# Editing a minibinder against a STAS domain protein

The target is a STAS domain-containing protein from Geobacteraceae. Its site is a patch of helices and adjoining loops, where methionines and leucines lie beside polar and positively charged residues.

Target sequence: METDFKTEVMRDGIVEVINFYGTIDAKAEQQMAALGGRVSGPDIRCDFSGTGRINSMGIAFLLRLFKALRDERNIRITIRGLSQMNAMLFKMTGIFLLATPES

Starting minibinder, 93 residues: MSKVQKELKKAADKFKKKGVEVYDLGELESGEPAVLLKKKEKNEKEAKKLFKEVKKEIDKVHKKLNMKEPFNAHRALIDGILFIYVFDPEPNN

This is the structural model for those sequences.
Amino acid sequence: METDFKTEVMRDGIVEVINFYGTIDAKAEQQMAALGGRVSGPDIRCDFSGTGRINSMGIAFLLRLFKALRDERNIRITIRGLSQMNAMLFKMTGIFLLATPES
Amino acid sequence: MSKVQKELKKAADKFKKKGVEVYDLGELESGEPAVLLKKKEKNEKEAKKLFKEVKKEIDKVHKKLNMKEPFNAHRALIDGILFIYVFDPEPNN
């Protein structure tokens, strides 16, 4: 049984944290498309520790979101909490050109 | 490597002669095959042209293997690098 996709946006002064939960696939489209409007920047932290499977549609949605945030709104994005497999996927698909993994 | 992964990689490898790097990403956690193509490219028009060529070749694999759904293909041009992502359709409904 797959866990439904959801996000939380938390604000801590100049840093906003987006927590991602569940499966990121085609069903995430609406929430992902709306997510940019829920953040202000200039710095955001994306936490994927609650995520499970991320498929091809999920990657496409993340790329679209992150590219718009960086290029159109000059928002700096950091990423934490990825599994080894999802981190490899992010590296190979170019997401880490748009966002910086935390150590 | 599954038969789908093998054929997908074979089709993508045809583009190596055009200066394309080809990576076999293997199956994702969902079990889908995945292939990534990368090329230095700053021109949006040329990026779209190459993507269409890649998609045509990938669609031949879908037909050859008599698959129910076509591959998902997406592109992104980031900092002078064209990324083309080729994934199998979602295995679950």
């Amino acid at each position: 049984m797959e866990t439904d996709f959801k996000t939380e946006v938390m604000r801590d002064g100049i840093v906003e944290v987006i927590n991602f939960y569940g499966t990121i696939d085609a069903k995430a489209e609406q929430q992902m498309a709306a997510l940019g409007g829920r953040v202000s920047g200039p710095d955001i932290r994306c936490d994927f520790s609650g995520t499970g499977r991320i498929n091809s549609m999920g990657i496409a949605f993340l790329l679209r979101l992150f590219k718009a945030l960086r290029d159109e709104r000059n928002i700096r994005i950091t990423i934490r909490g990825l599994s080894q497999m999802n981190a490899m996927l992010f590296k190979m698909t170019g997401i880490f050109l748009l966002a910086t993994p935390e150590s | 490597m599954s038969k789908v992964q093998k054929e997908l990689k074979k089709a993508a490898d045809k583009f190596k002669k055009k200066g394309v790097e080809v990576y076999d990403l293997g199956e994702l956690e969902s079990g889908e095959p995945a292939v990534l193509l990368k090329k230095k490219e700053k021109n949006e028009k040329e990026a779209k042209k190459l993507f269409k060529e890649v998609k045509k070749e990938i669609d031949k694999v879908h037909k050859k293997l008599n698959m129910k759904e076509p591959f998902n293909a997406h592109r992104a041009l980031i900092d002078g690098i064209l990324f083309i992502y080729v994934f199998d359709p979602e295995p679950n409904n």

All structures and outcomes here come from computation, not from experiment. Each trial edits the reference, meaning the best design so far, and an edit is carried forward only if its variant becomes the new reference.

## Trial 1: I78S

Problem: Binder I78, on strand 3, rests against target L97 and L98. What does I78S do?

Solution: It underperforms in silico, and the binder cannot be placed with confidence. Serine is probably too small and polar for two leucines.

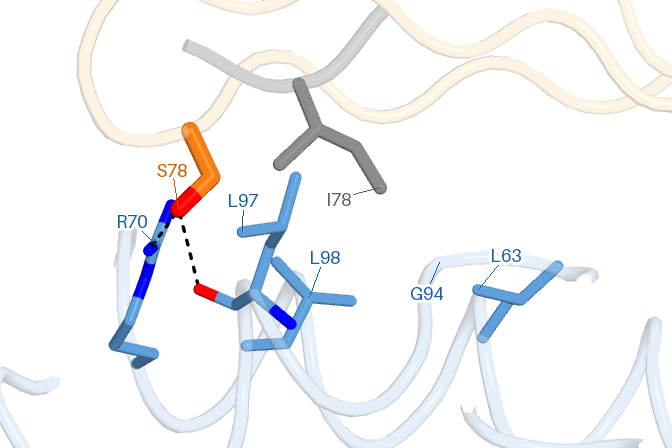
I78S near target L97 and L98, with the old side chain gray, the new one orange and target residues blue. In every panel, a dashed line is a polar contact in that particular model; a bond that most other predictions lack is treated as absent in the text.

## Trial 2: F83L

Problem: Binder F83, on strand 4, covers target T93, G94 and L97. How does F83L fare?

Solution: Predicted binding is about the same, so F83 stays. Leucine only grazes those residues, but binder I81 now meets target L97, which may compensate.

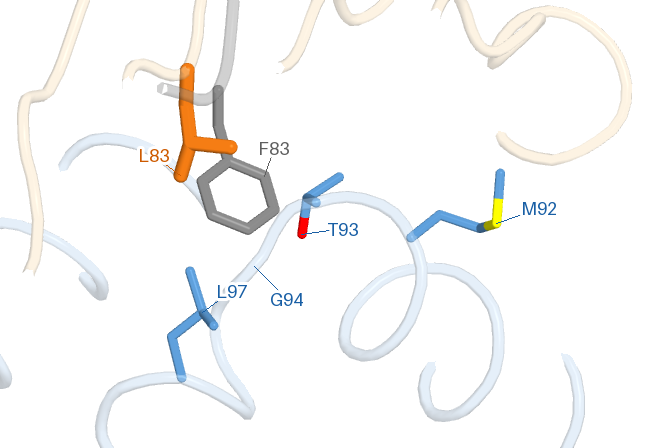
F83L beside target T93, G94 and L97.

## Trial 3: F87A

Problem: Binder F87, on strand 4, lies against target S56. What follows from F87A?

Solution: The variant outperforms in silico and becomes the reference. Alanine hardly reaches target S56, which now hydrogen-bonds to binder N72 and touches binder Y85. Binder I78 gains target G94, while Y85 loses target L63 and its bond to the T93 backbone. Removing the ring may let neighbors settle around the serine.

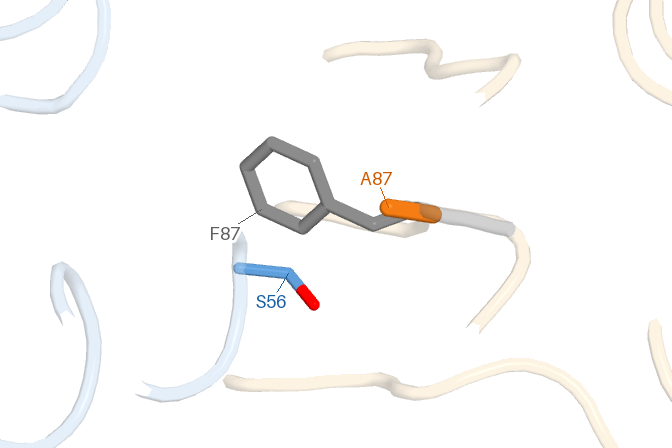
F87A beside target S56.

## Trial 4: I81F

Problem: Binder I81, on strand 4, just brushes target L97. What is the effect of I81F?

Solution: It is predicted to impair binding severely, and no reliable pose emerges. A rigid ring may not fit here.

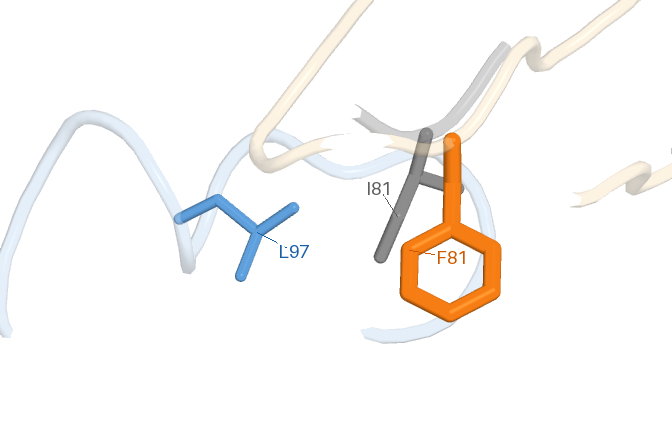
I81F overlaid on the earlier pose, near target L97.

## Trial 5: Y85A

Problem: Binder Y85, on strand 4, contacts target S56, I59 and T93. How does Y85A compare?

Solution: It is a far poorer predicted binder, with uncertain placement. Alanine probably leaves a gap over target I59.

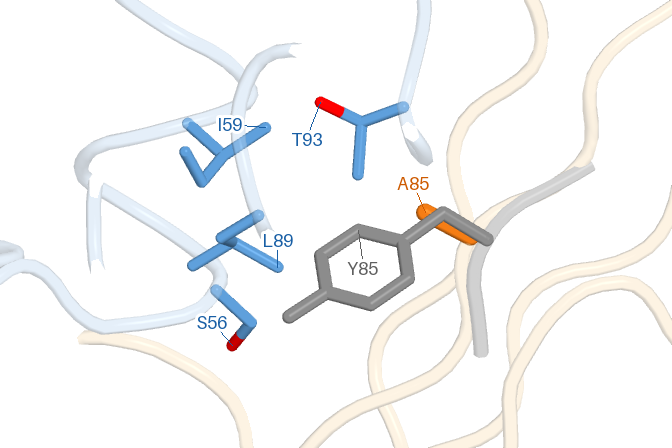
Y85A overlaid on the earlier pose, near target S56, I59 and T93.

## Trial 6: F83D

Problem: Binder F83 still lies across target T93, G94 and L97. What happens with F83D?

Solution: It underperforms badly in silico. Aspartate only skims target M92, T93 and G94, and binder I78 loses target G94, although binder E32 gains a hydrogen bond to target S56. Burying a charge in this largely nonpolar patch is likely costly.

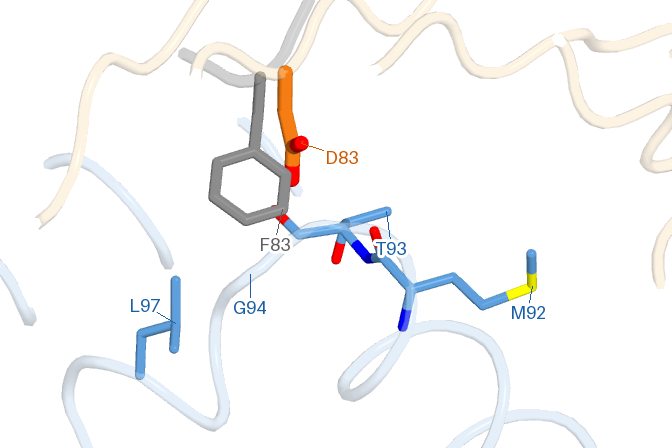
F83D beside target M92, T93, G94 and L97.

## Trial 7: I81W

Problem: Binder I81 makes only glancing contact with target L97. What does I81W do?

Solution: The variant is a much poorer predicted binder and has no dependable pose. As with phenylalanine, aromatic bulk may crowd the interface.

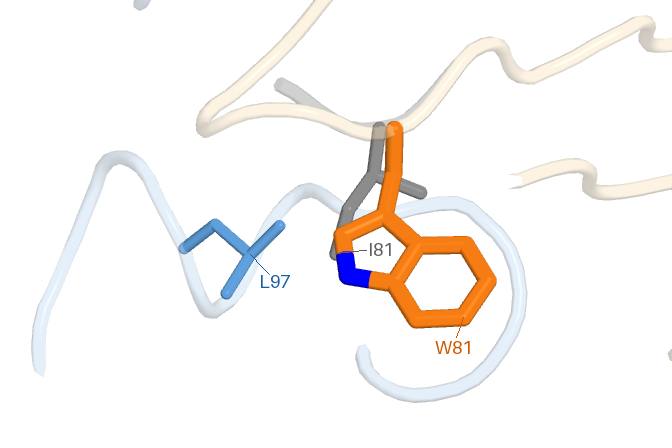
I81W overlaid on the earlier pose, near target L97.

## Trial 8: D79E

Problem: Binder loop residue D79 forms a salt bridge with target R70. How does D79E fare?

Solution: It is predicted to impair binding greatly, leaving the pose unresolved. The charge is unchanged, which suggests that side-chain length matters for the bridge or the loop's shape.

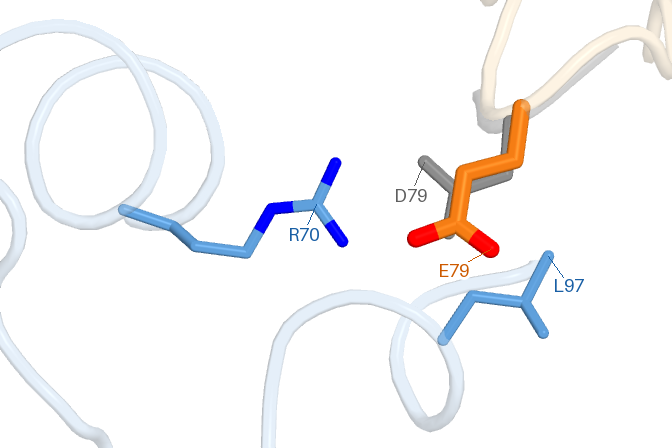
D79E overlaid on the earlier pose, near target R70.

## Trial 9: I78M

Problem: Binder I78 now touches target G94, L97 and L98. What comes of I78M?

Solution: It strongly underperforms in silico, without a trustworthy pose. Hydrophobicity alone seems insufficient, and the branched, strand-favoring shape of isoleucine may matter.

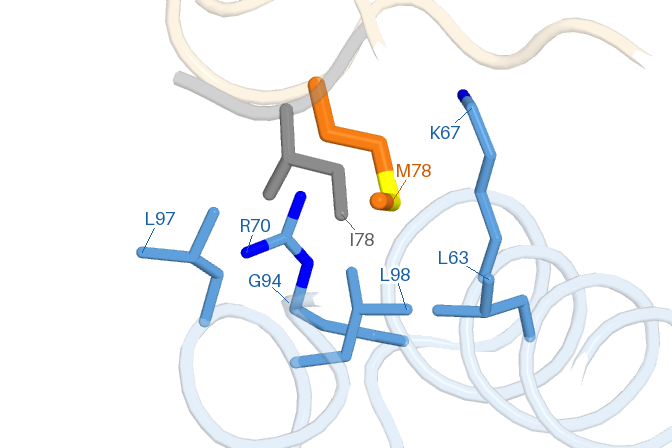
I78M near target G94, L97 and L98.

## Trial 10: A87G

Problem: Binder A87 scarcely reaches target S56. What is the effect of A87G?

Solution: The two perform similarly in silico, and A87 stays. Glycine also just grazes target S56, so the methyl group apparently adds little.

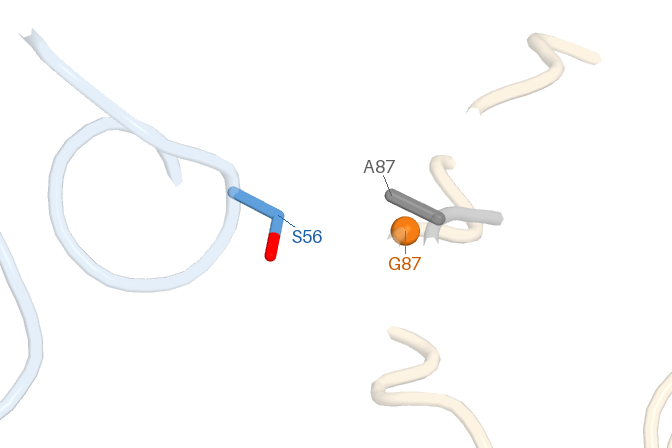
A87G beside target S56.

## Trial 11: E32H

Problem: Binder loop residue E32 touches target N55 and hydrogen-bonds to the backbone of target S56. How does E32H compare?

Solution: It is a poorer predicted binder. Histidine keeps no consistent target contact, probably because it cannot match the way glutamate reaches a backbone NH.

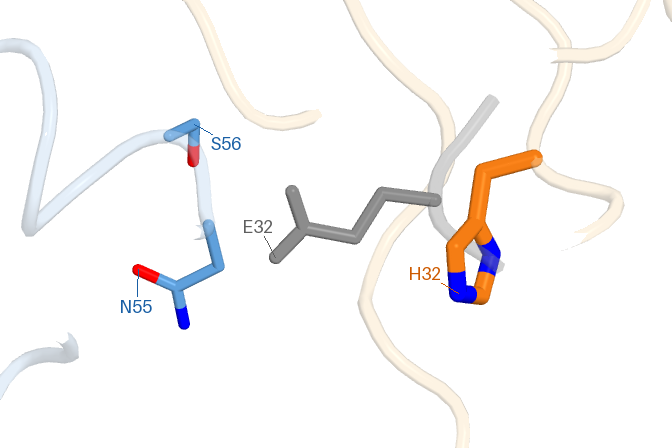
E32H near target N55 and S56.

## Trial 12: F83A

Problem: The ring of binder F83 sits on target T93, G94 and L97. What does F83A do?

Solution: It is predicted to impair binding sharply, and placement becomes unreliable. Given that leucine is tolerated and aspartate is not, this position appears to need nonpolar bulk.

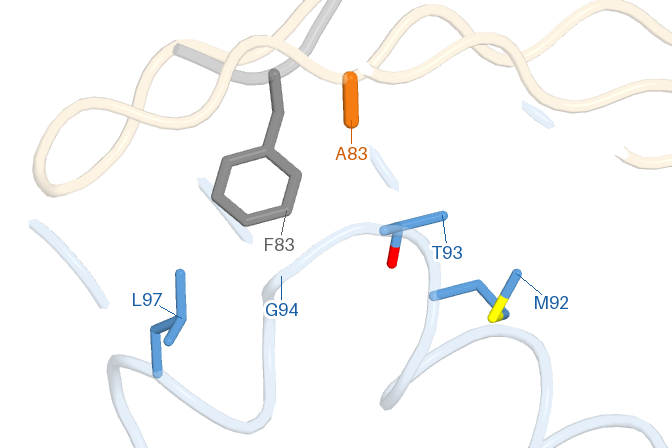
F83A near target T93, G94 and L97.

## Trial 13: L36V

Problem: Binder L36, on strand 2, leans on target M92. What happens with L36V?

Solution: It underperforms by a wide margin in silico, with no clear pose. The shorter, beta-branched valine may miss the methionine or disturb the binder's own packing.

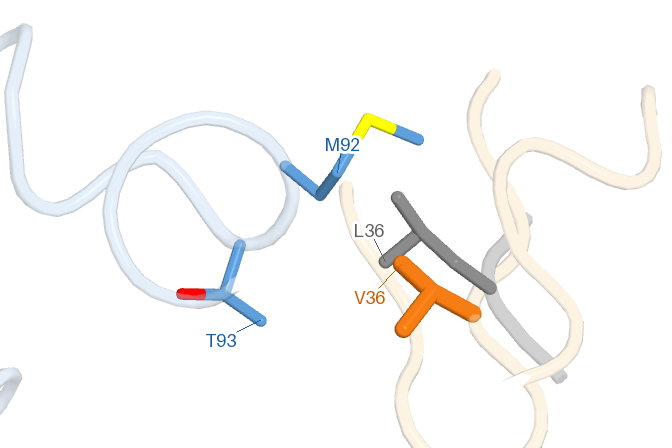
L36V overlaid on the earlier pose, near target M92.

## Trial 14: I78K

Problem: Binder I78 nestles against target G94, L97 and L98. How does I78K fare?

Solution: It is a far poorer predicted binder and cannot be reliably positioned. Lysine would bring a charge to the leucines and might also repel target R70.

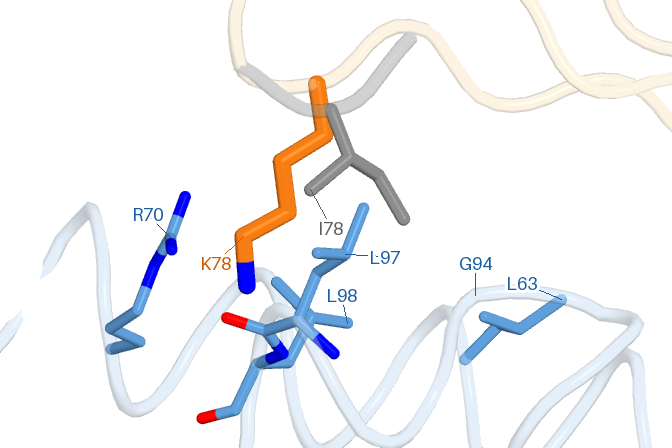
I78K overlaid on the earlier pose, near target R70, L97 and L98.

## Trial 15: H74R

Problem: Binder H74, on strand 3, rests on target A60. What follows from H74R?

Solution: The edit is predicted to impair binding heavily, and the pose is uncertain. A long, charged arginine may fit poorly where a compact ring meets the helix.

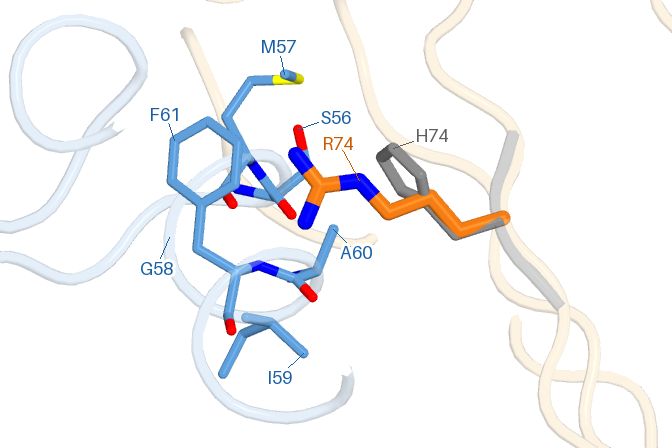
H74R overlaid on the earlier pose, near target M57 and A60.

## Trial 16: E29L

Problem: Binder loop residue E29 contacts target M85. What does E29L do?

Solution: It greatly outperforms in silico and becomes the reference. Leucine lies against target N55, S56 and L89. Binder L28 gains target M88, and binder E32 adds packing and a hydrogen bond with target S56. Binder L36, N72 and I78 lose their links to target M92, S56 and G94, respectively. A nonpolar side chain probably lets the loop tuck in beside target L89.

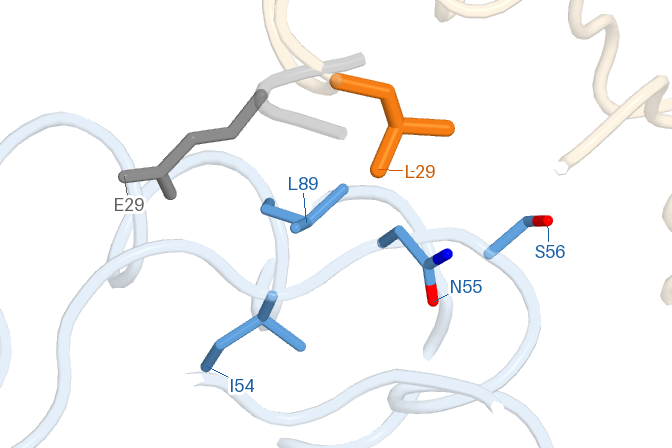
E29L near target N55, S56 and L89, with the old binder overlaid on the new pose.

## Trial 17: I81K and Y85L

Problem: Binder I81 grazes target L97. In this reference, binder Y85 touches target L63 and T93 and hydrogen-bonds to the latter's backbone. What do I81K and Y85L do together?

Solution: The pair is predicted to improve binding, and both edits enter the reference. Binder K81 still only brushes target L97, binder L85 meets target S56 and I59, and binder L36 regains target M92. Leucine may fit snugly while flexible lysine turns toward solvent, but neither edit can be credited alone.

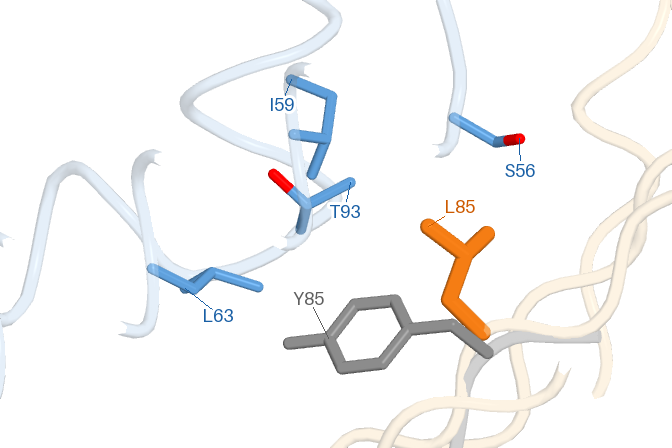
Y85L among target S56, I59, L63 and T93.

## Trial 18: S30E

Problem: Binder loop residue S30 lightly touches target R53. How does S30E compare?

Solution: Predicted binding is essentially unchanged, so S30 stays. Glutamate rests against target R53 and M85, and the contacts do not explain why this brings no gain.

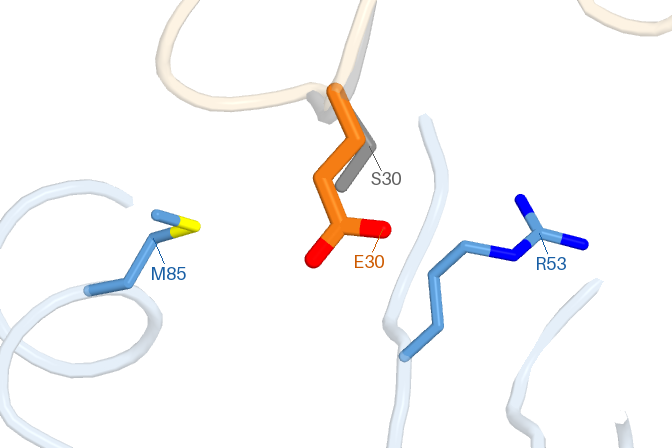
S30E beside target R53 and M85.

## The design with E29L, I81K, Y85L and F87A

The best design overall comes from trial 17 and is a far better predicted binder than the start, with a confidently modelled interface.

Final sequence: MSKVQKELKKAADKFKKKGVEVYDLGELLSGEPAVLLKKKEKNEKEAKKLFKEVKKEIDKVHKKLNMKEPFNAHRALIDGKLFILVADPEPNN

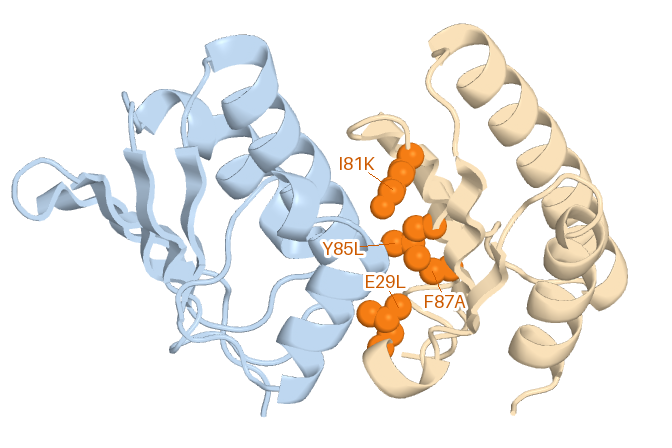
The whole final complex, with the target pale blue, the binder pale orange and side chains that differ from the start as orange spheres.

## What does this target want from a binder?

The predictions favor well-fitted nonpolar side chains. Binder I78 and F83 cover the target's T93, G94, L97 and L98. Position 78 prefers isoleucine to every alternative tried, while 83 accepts phenylalanine or leucine. Binder Y23, L25 and L36 surround target M92, binder L28 and L29 meet target L89, and a sizeable residue at binder position 85 covers target I59.

Among the polar residues, the predictions favor binder D79 opposite target R70, binder E32 at target S56 and binder H74 against target A60. Binder position 87 does best when small.

They disfavor aromatic rings at binder position 81, charge at 78 or 83, and alanine at 83 or 85. Even conservative edits such as D79E and L36V carry large predicted costs, so side-chain shape deserves as much attention as chemical class.